# Side-chain changes in a minibinder against a trypanosome rhodanese domain

The site on this rhodanese domain-containing protein from *Trypanosoma* posed a problem of mixed chemistry. Its largely helical surface placed aromatic rings and small nonpolar side chains among lysines and acidic residues, so a binder had to cover greasy patches while accommodating the charges beside them.

Target sequence: MGQSTSYEELDRKRALNKFHMAALLKSKRSGKSENTFIVDVRDAFEVKRYGTIPFSVHIPSSEVRSAFRMSPTAFETKYKIRMPQASDKIVFFDQRHGRAATAVDVVEALGYRAATYFADGYNEWSKFTQGEQEEDL

Starting minibinder, 71 residues: MRKLNPGEARRTRAAFNEESRRFFAALRAGRLTENQKMRGFLRLLDLAQALGDDRAYQRVVDGVPPKDDSN

A script chose the changes, and each mutant was built from and compared with the baseline, the best design up to that point. All structures and binding outcomes reported here were computed, and none was measured.

## 1. Q49→E and K67→F

This pair was a heavy loss for predicted binding and was discarded. In binder helix 2, Q49 had lain against target K26 and hydrogen-bonded to its backbone, whereas E49 only grazed target K26 and S30. Binder loop residue 67 went from brushing target N17 to resting on target F19. Glutamate lacks glutamine's hydrogen-bond donor, which may have contributed, although the changes were not separated.

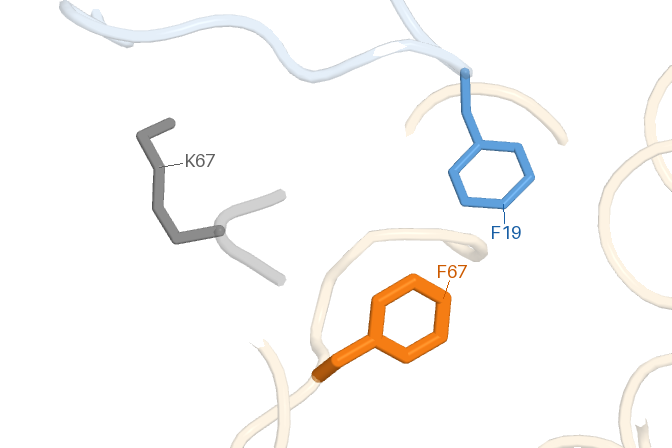
K67→F near target F19, with the old binder laid onto the new pose, the old side chain gray, the new one orange and the target residue blue. Dashes in these pictures mark polar contacts in a single prediction; the text counts only contacts that most of the models share.

## 2. K37→Y and M38→L

This mutant was dropped, as it was predicted to bind far worse. In binder helix 2, K37 had leaned on target F19, and M38 had nestled among target K18, F19, A22 and F128. The mutant could not be placed reliably, so its contacts were unknown. A ring or a branched chain may have fitted less well than the flexible originals.

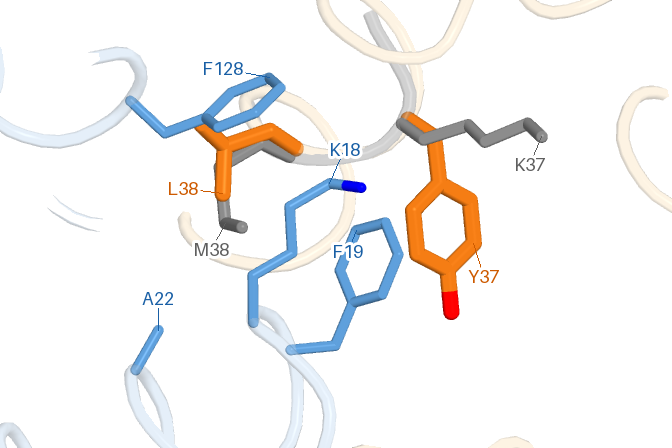
K37→Y and M38→L laid onto the earlier pose, with target K18, F19, A22 and F128.

## 3. P66→L and K67→Y

Upon these changes in the binder's tail loop, the complex was predicted to form about as readily, and the baseline stood. P66 had skimmed target N17 and H20, and K67 only N17. L66 now lay against target H20, and Y67 against target R12 and A119, but the added packing brought no evident benefit.

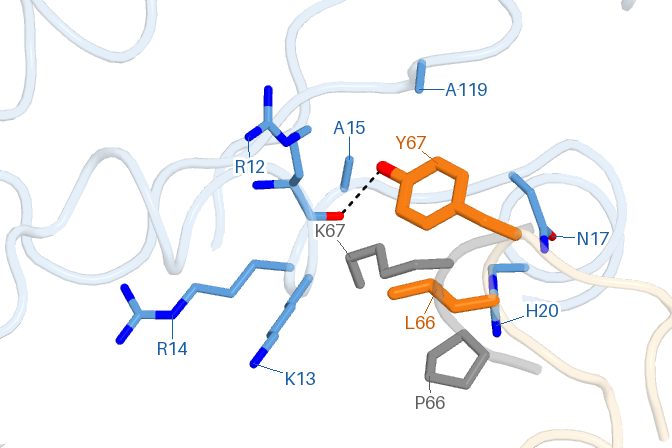
P66→L and K67→Y with target residues including R12, N17, H20 and A119.

## 4. K67→Y

On its own, K67→Y was neutral for predicted binding and was not kept. The pose shifted, and the loop residue exchanged a glancing contact with target N17 for packing against target A15 and A119. Its partners differed partly from those in mutant 3, suggesting that the ring had no single preferred seat.

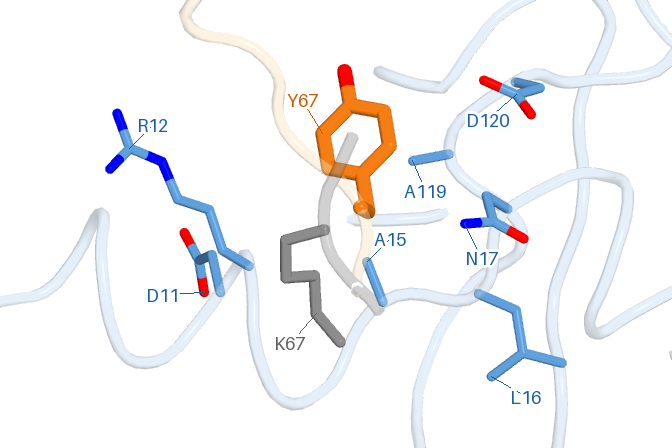
K67→Y with target residues including A15, N17 and A119.

## 5. E34→K, R39→K and D69→N

This mutant was rejected, with far weaker predicted binding and no dependable pose. E34, in binder helix 2, had formed a salt bridge with target K18, while neither R39 in the same helix nor D69 in the tail had held a steady contact. Repulsion between binder K34 and target K18 was a plausible cause, but it was not tested alone.

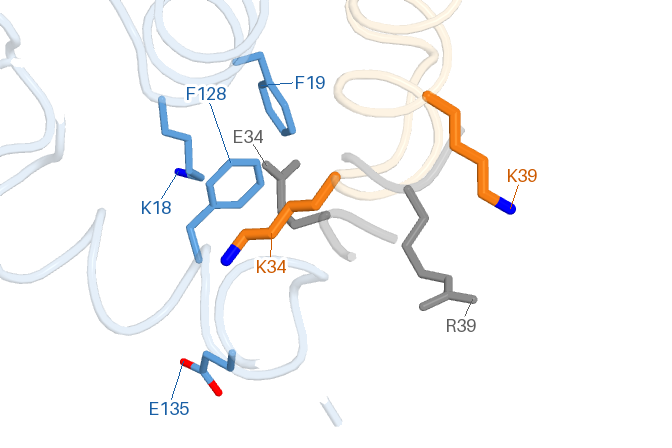
E34→K and R39→K with target K18, F19, F128 and E135.

## 6. Q49→W

Upon Q49→W, the complex was predicted to form far less readily, and the starting design remained the baseline. No trustworthy pose emerged. Glutamine had both touched target K26 and bonded to its backbone, and the bulky, rigid indole probably could not reproduce that arrangement.

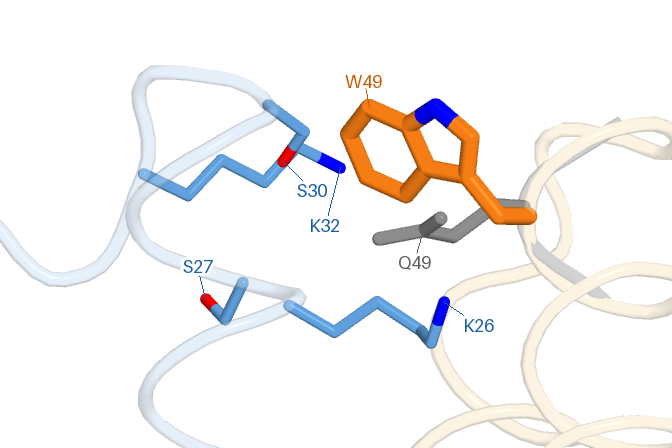
Q49→W laid onto the earlier pose, with target K26, S27, S30 and K32.

## 7. N35→H and Y57→F

This pair was a winner for predicted binding and became the baseline. In binder helix 3, Y57 had hydrogen-bonded to the target backbone at A23 and S27, whereas F57, lacking the hydroxyl, packed against A23. In binder helix 2, position 35 lost its faint contact with target F128, and Q49 stopped packing against target K26. A plain ring may have suited the small nonpolar alanine, but neither change could be credited alone.

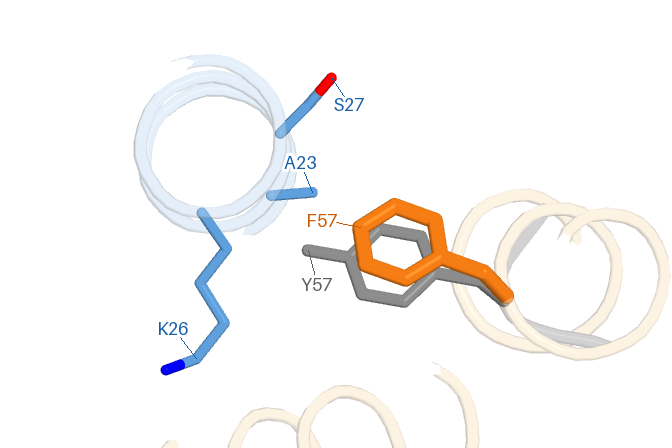
Y57→F with target A23, K26 and S27.

## 8. F41→Y and L42→F

This mutant was set aside because its computed binding was far worse. In binder helix 2, F41 had covered target F19 and A23, and L42 had met target K26 and F128. The new pose was uncertain. Burying a hydroxyl against nonpolar residues or crowding the interface with another ring could each have been costly.

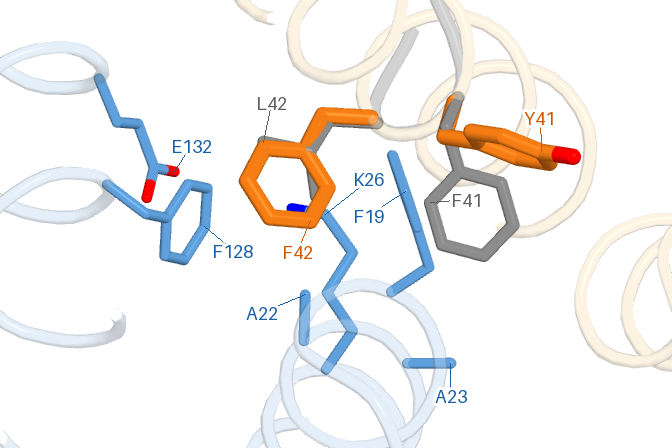
F41→Y and L42→F laid onto the earlier pose, with target residues including F19, A23, K26 and F128.

## 9. P65→A

Upon P65→A, the complex was predicted to form more readily, and the change was carried forward. In the baseline, P65 at the end of binder helix 3 had only brushed target N17. A65 settled against target H20 and hydrogen-bonded to it through the binder backbone, while binder L45 ceased to pack against target K26. Replacing proline's constraining ring with a methyl group probably let the backbone sit more favorably.

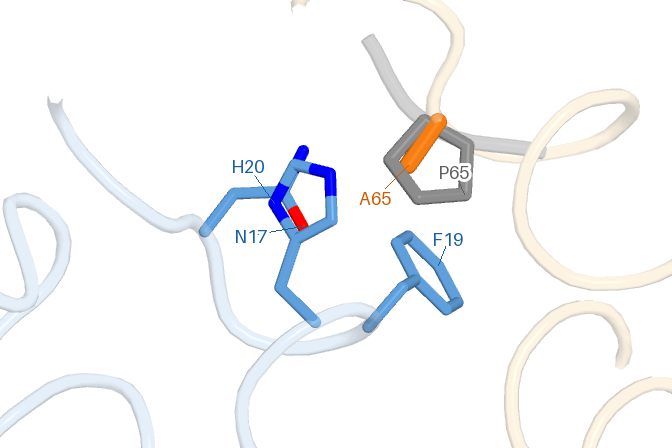
P65→A with target N17, F19 and H20.

## 10. L42→I and Q49→K

These helix 2 changes were a large setback for predicted binding and were discarded. I42 kept leucine's contact with target K26 and also reached target L137. K49, however, gave up the hydrogen bond to the K26 backbone and brought a positive charge close to that lysine. This seemed the likelier liability, although isoleucine is also less favorable than leucine in a helix.

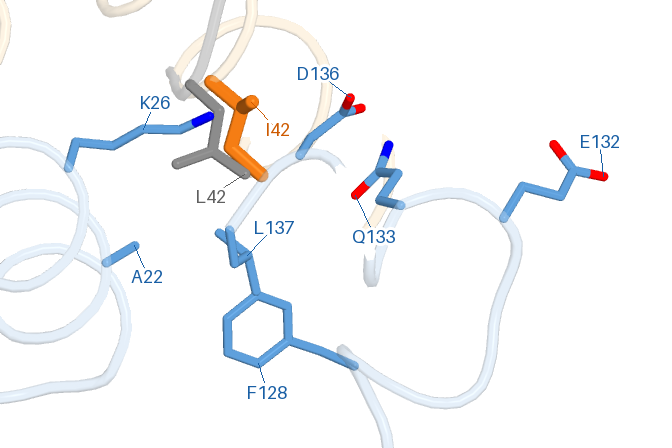
L42→I with target residues including A22, K26, F128 and L137.

## 11. A65→L

The A65→L mutant was dropped, as it was expected to bind worse. Leucine packed against target F19 as well as H20, but the backbone hydrogen bond to H20 disappeared. Since alanine had also outperformed proline, a small side chain appeared more useful here than extra nonpolar surface.

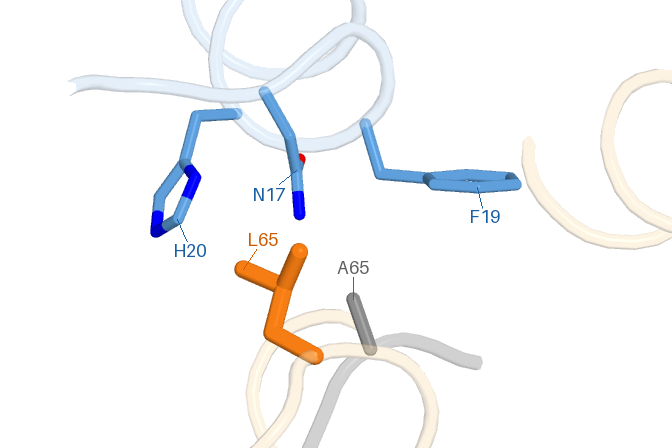
A65→L with target N17, F19 and H20.

## 12. E34→L and L45→Y

With these helix 2 changes, the modelled complex formed far less readily, and the baseline was retained. E34 had paired with target K18 and rested on target F128, while L45 had sat against target A23. No reliable pose was found. Leucine could not supply the salt bridge, and tyrosine may have been too large for the space over A23.

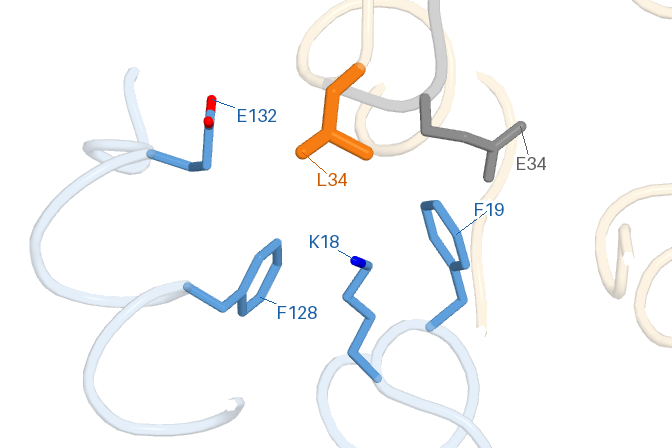
E34→L with target K18, F19, F128 and E132.

## 13. H35→N, M38→I and L42→D

This helix 2 combination lost heavily in predicted binding and was not kept. N35 lacked histidine's light touch on target F128. I38 retained target F19 and F128 but lost methionine's reach to K18 and A22. D42 replaced packing against target K26 with a salt bridge, yet lay near the like-charged target E134, while binder L45 regained K26. Poorer packing and repulsion may together have outweighed the new ion pair.

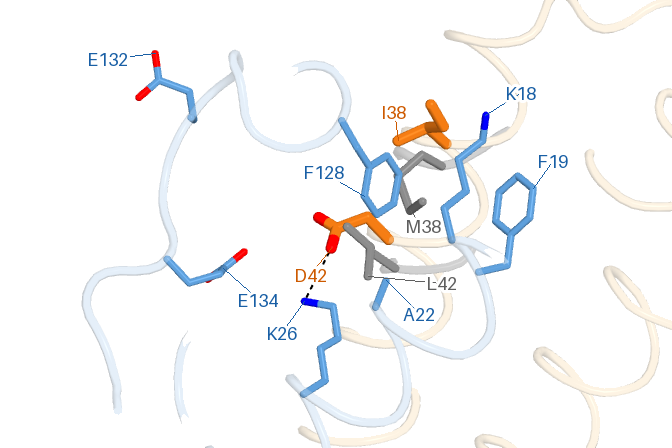
M38→I and L42→D with target residues including K18, F19, A22, K26, F128 and E134.

## 14. L45→Q, Q49→P and A65→N

This mutant was discarded, with far poorer predicted binding and no settled pose. Binder L45 had covered target A23, Q49 had bonded to the target K26 backbone, and A65 had engaged target H20. Proline has no donor and tends to break helices, and the other changes put polar amides at packing positions. Any of these could have contributed.

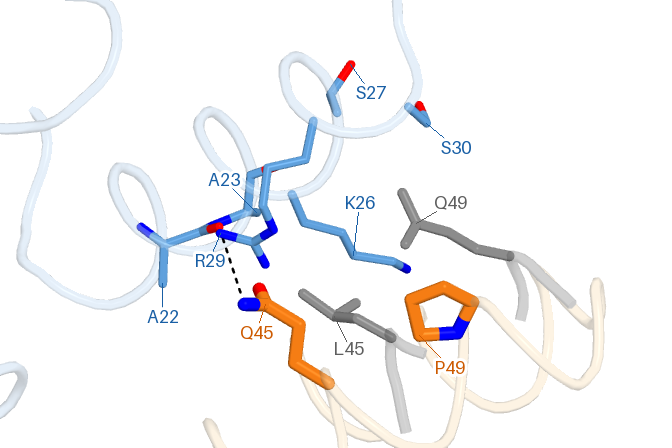
L45→Q and Q49→P with target residues including A23, K26 and S30.

## 15. E34→Q, F41→N and F57→Y

Upon these changes, the complex was expected to form far less readily, so the baseline held. They removed the charge that paired with target K18 and the ring that covered target F19 and A23. They also restored a hydroxyl where binder F57 had met target A23 and K26. With no credible pose and no change isolated, the loss could not be apportioned.

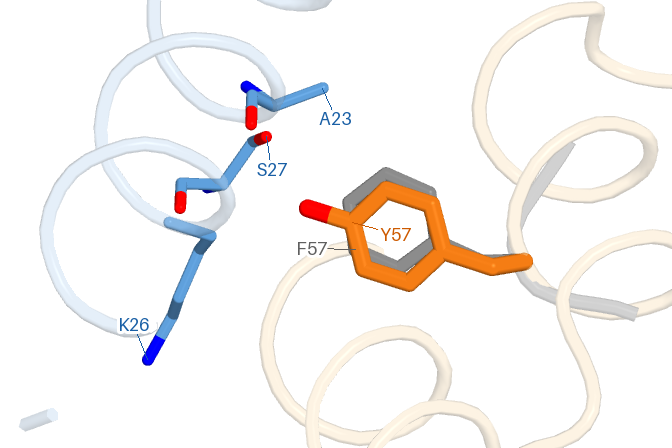
F57→Y laid onto the earlier pose, with target A23, K26 and S27.

## 16. M1→Y, R39→K and F57→W

This set was a loser for predicted binding and was rejected. W57 kept phenylalanine's contacts with target A23 and K26 and added S27. Binder L45 regained target K26, and Q49 gained a hydrogen bond to target S30. The binder's first residue lost its marginal contact with S30, and position 39 still had no steady partner. The contacts, mostly gains, did not explain the decline.

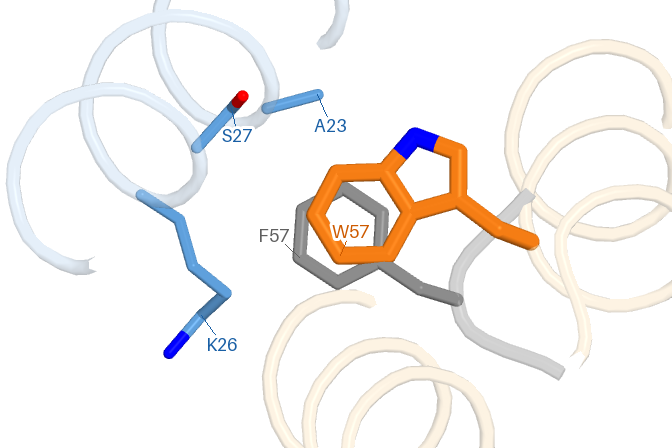
F57→W with target A23, K26 and S27.

## 17. M38→W and D46→K

This helix 2 mutant was dropped for far worse predicted binding. W38 kept all of methionine's partners and added target W125, but the charge reversal at position 46 abolished a salt bridge with target K26. Binder F41 also lost target A23, and A65 lost its backbone bond to target H20. The indole may have wedged the surfaces apart, although the missing salt bridge could equally have been responsible.

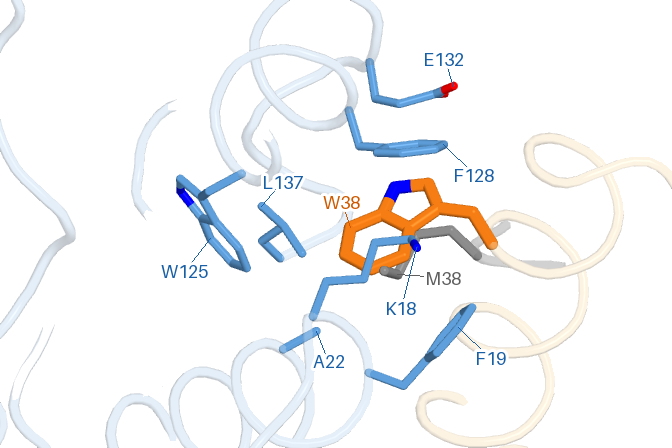
M38→W with target residues including K18, F19, A22, W125 and F128.

## 18. F16→L, N17→D and K67→Y

Upon these changes, the complex was predicted to form more readily, and the mutant became the baseline. Binder positions 16 and 17, in helix 1, had no steady target contact before or after, and loop residue 67 went from grazing target H20 to grazing F19.

The pose shifted, however. Binder E34 gained packing against target K18, H35 hydrogen-bonded to the target K127 backbone, and the A65 backbone bond moved from target H20 to target N17. The benefit was therefore probably indirect. K67→Y had been neutral on the starting design, and no single change could be credited here.

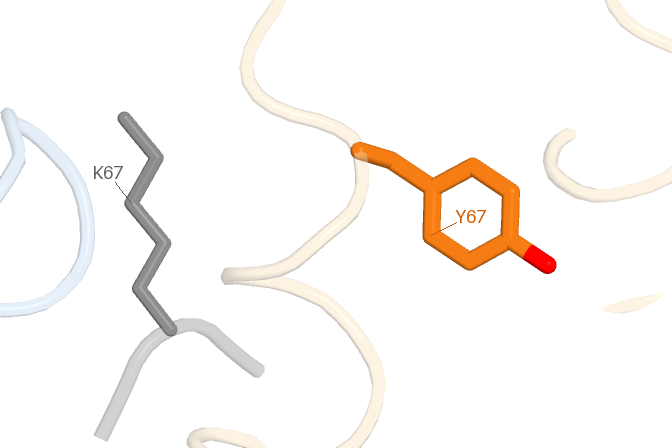
K67→Y with the old binder laid onto the new pose and no target residue near enough to be drawn.

## The best design and what the predictions favored

Mutant 18 was the best overall, carrying F16→L, N17→D, N35→H, Y57→F, P65→A and K67→Y. It was predicted to bind far better than the start, and its interface was modelled with confidence.

Final sequence: MRKLNPGEARRTRAALDEESRRFFAALRAGRLTEHQKMRGFLRLLDLAQALGDDRAFQRVVDGVAPYDDSN

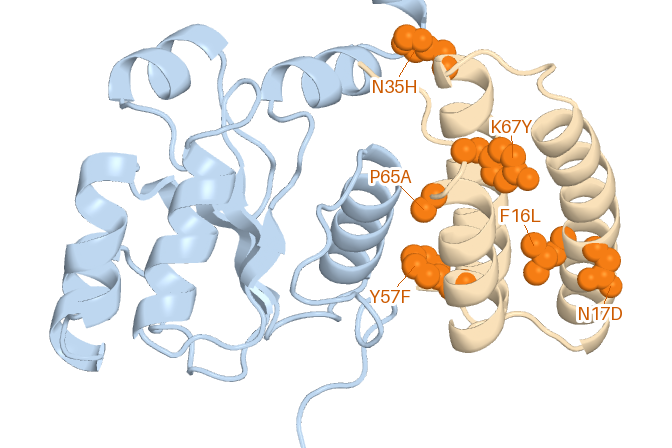
The final complex, with the target pale blue, the binder pale orange and side chains that differ from the start as orange spheres.

The predictions favored a nonpolar face on binder helix 2, with flexible M38 among target K18, F19, A22 and F128, aromatic F41 over F19 and A23, and leucines 42 and 45 against K26 and A23, respectively. Binder K37 and V64 also covered target F19. Around this core, acidic binder residues met target lysines: E34 with K18, D46 with K26, D54 with K32 and D68 with K18, although D68 also lay near the acidic target D120 and E124.

Single changes gave the firmest evidence, favoring glutamine over tryptophan at binder position 49, beside the target K26 backbone, and small alanine over proline or leucine at 65, beside target H20. Phenylalanine at 57 and histidine at 35 were favored as a pair. Mostly on the evidence of combined changes, the predictions argued against removing or reversing the acids at 34 and 46, placing a charge or proline at 49, and adding bulk, branching or polarity to the core, even where this created new contacts.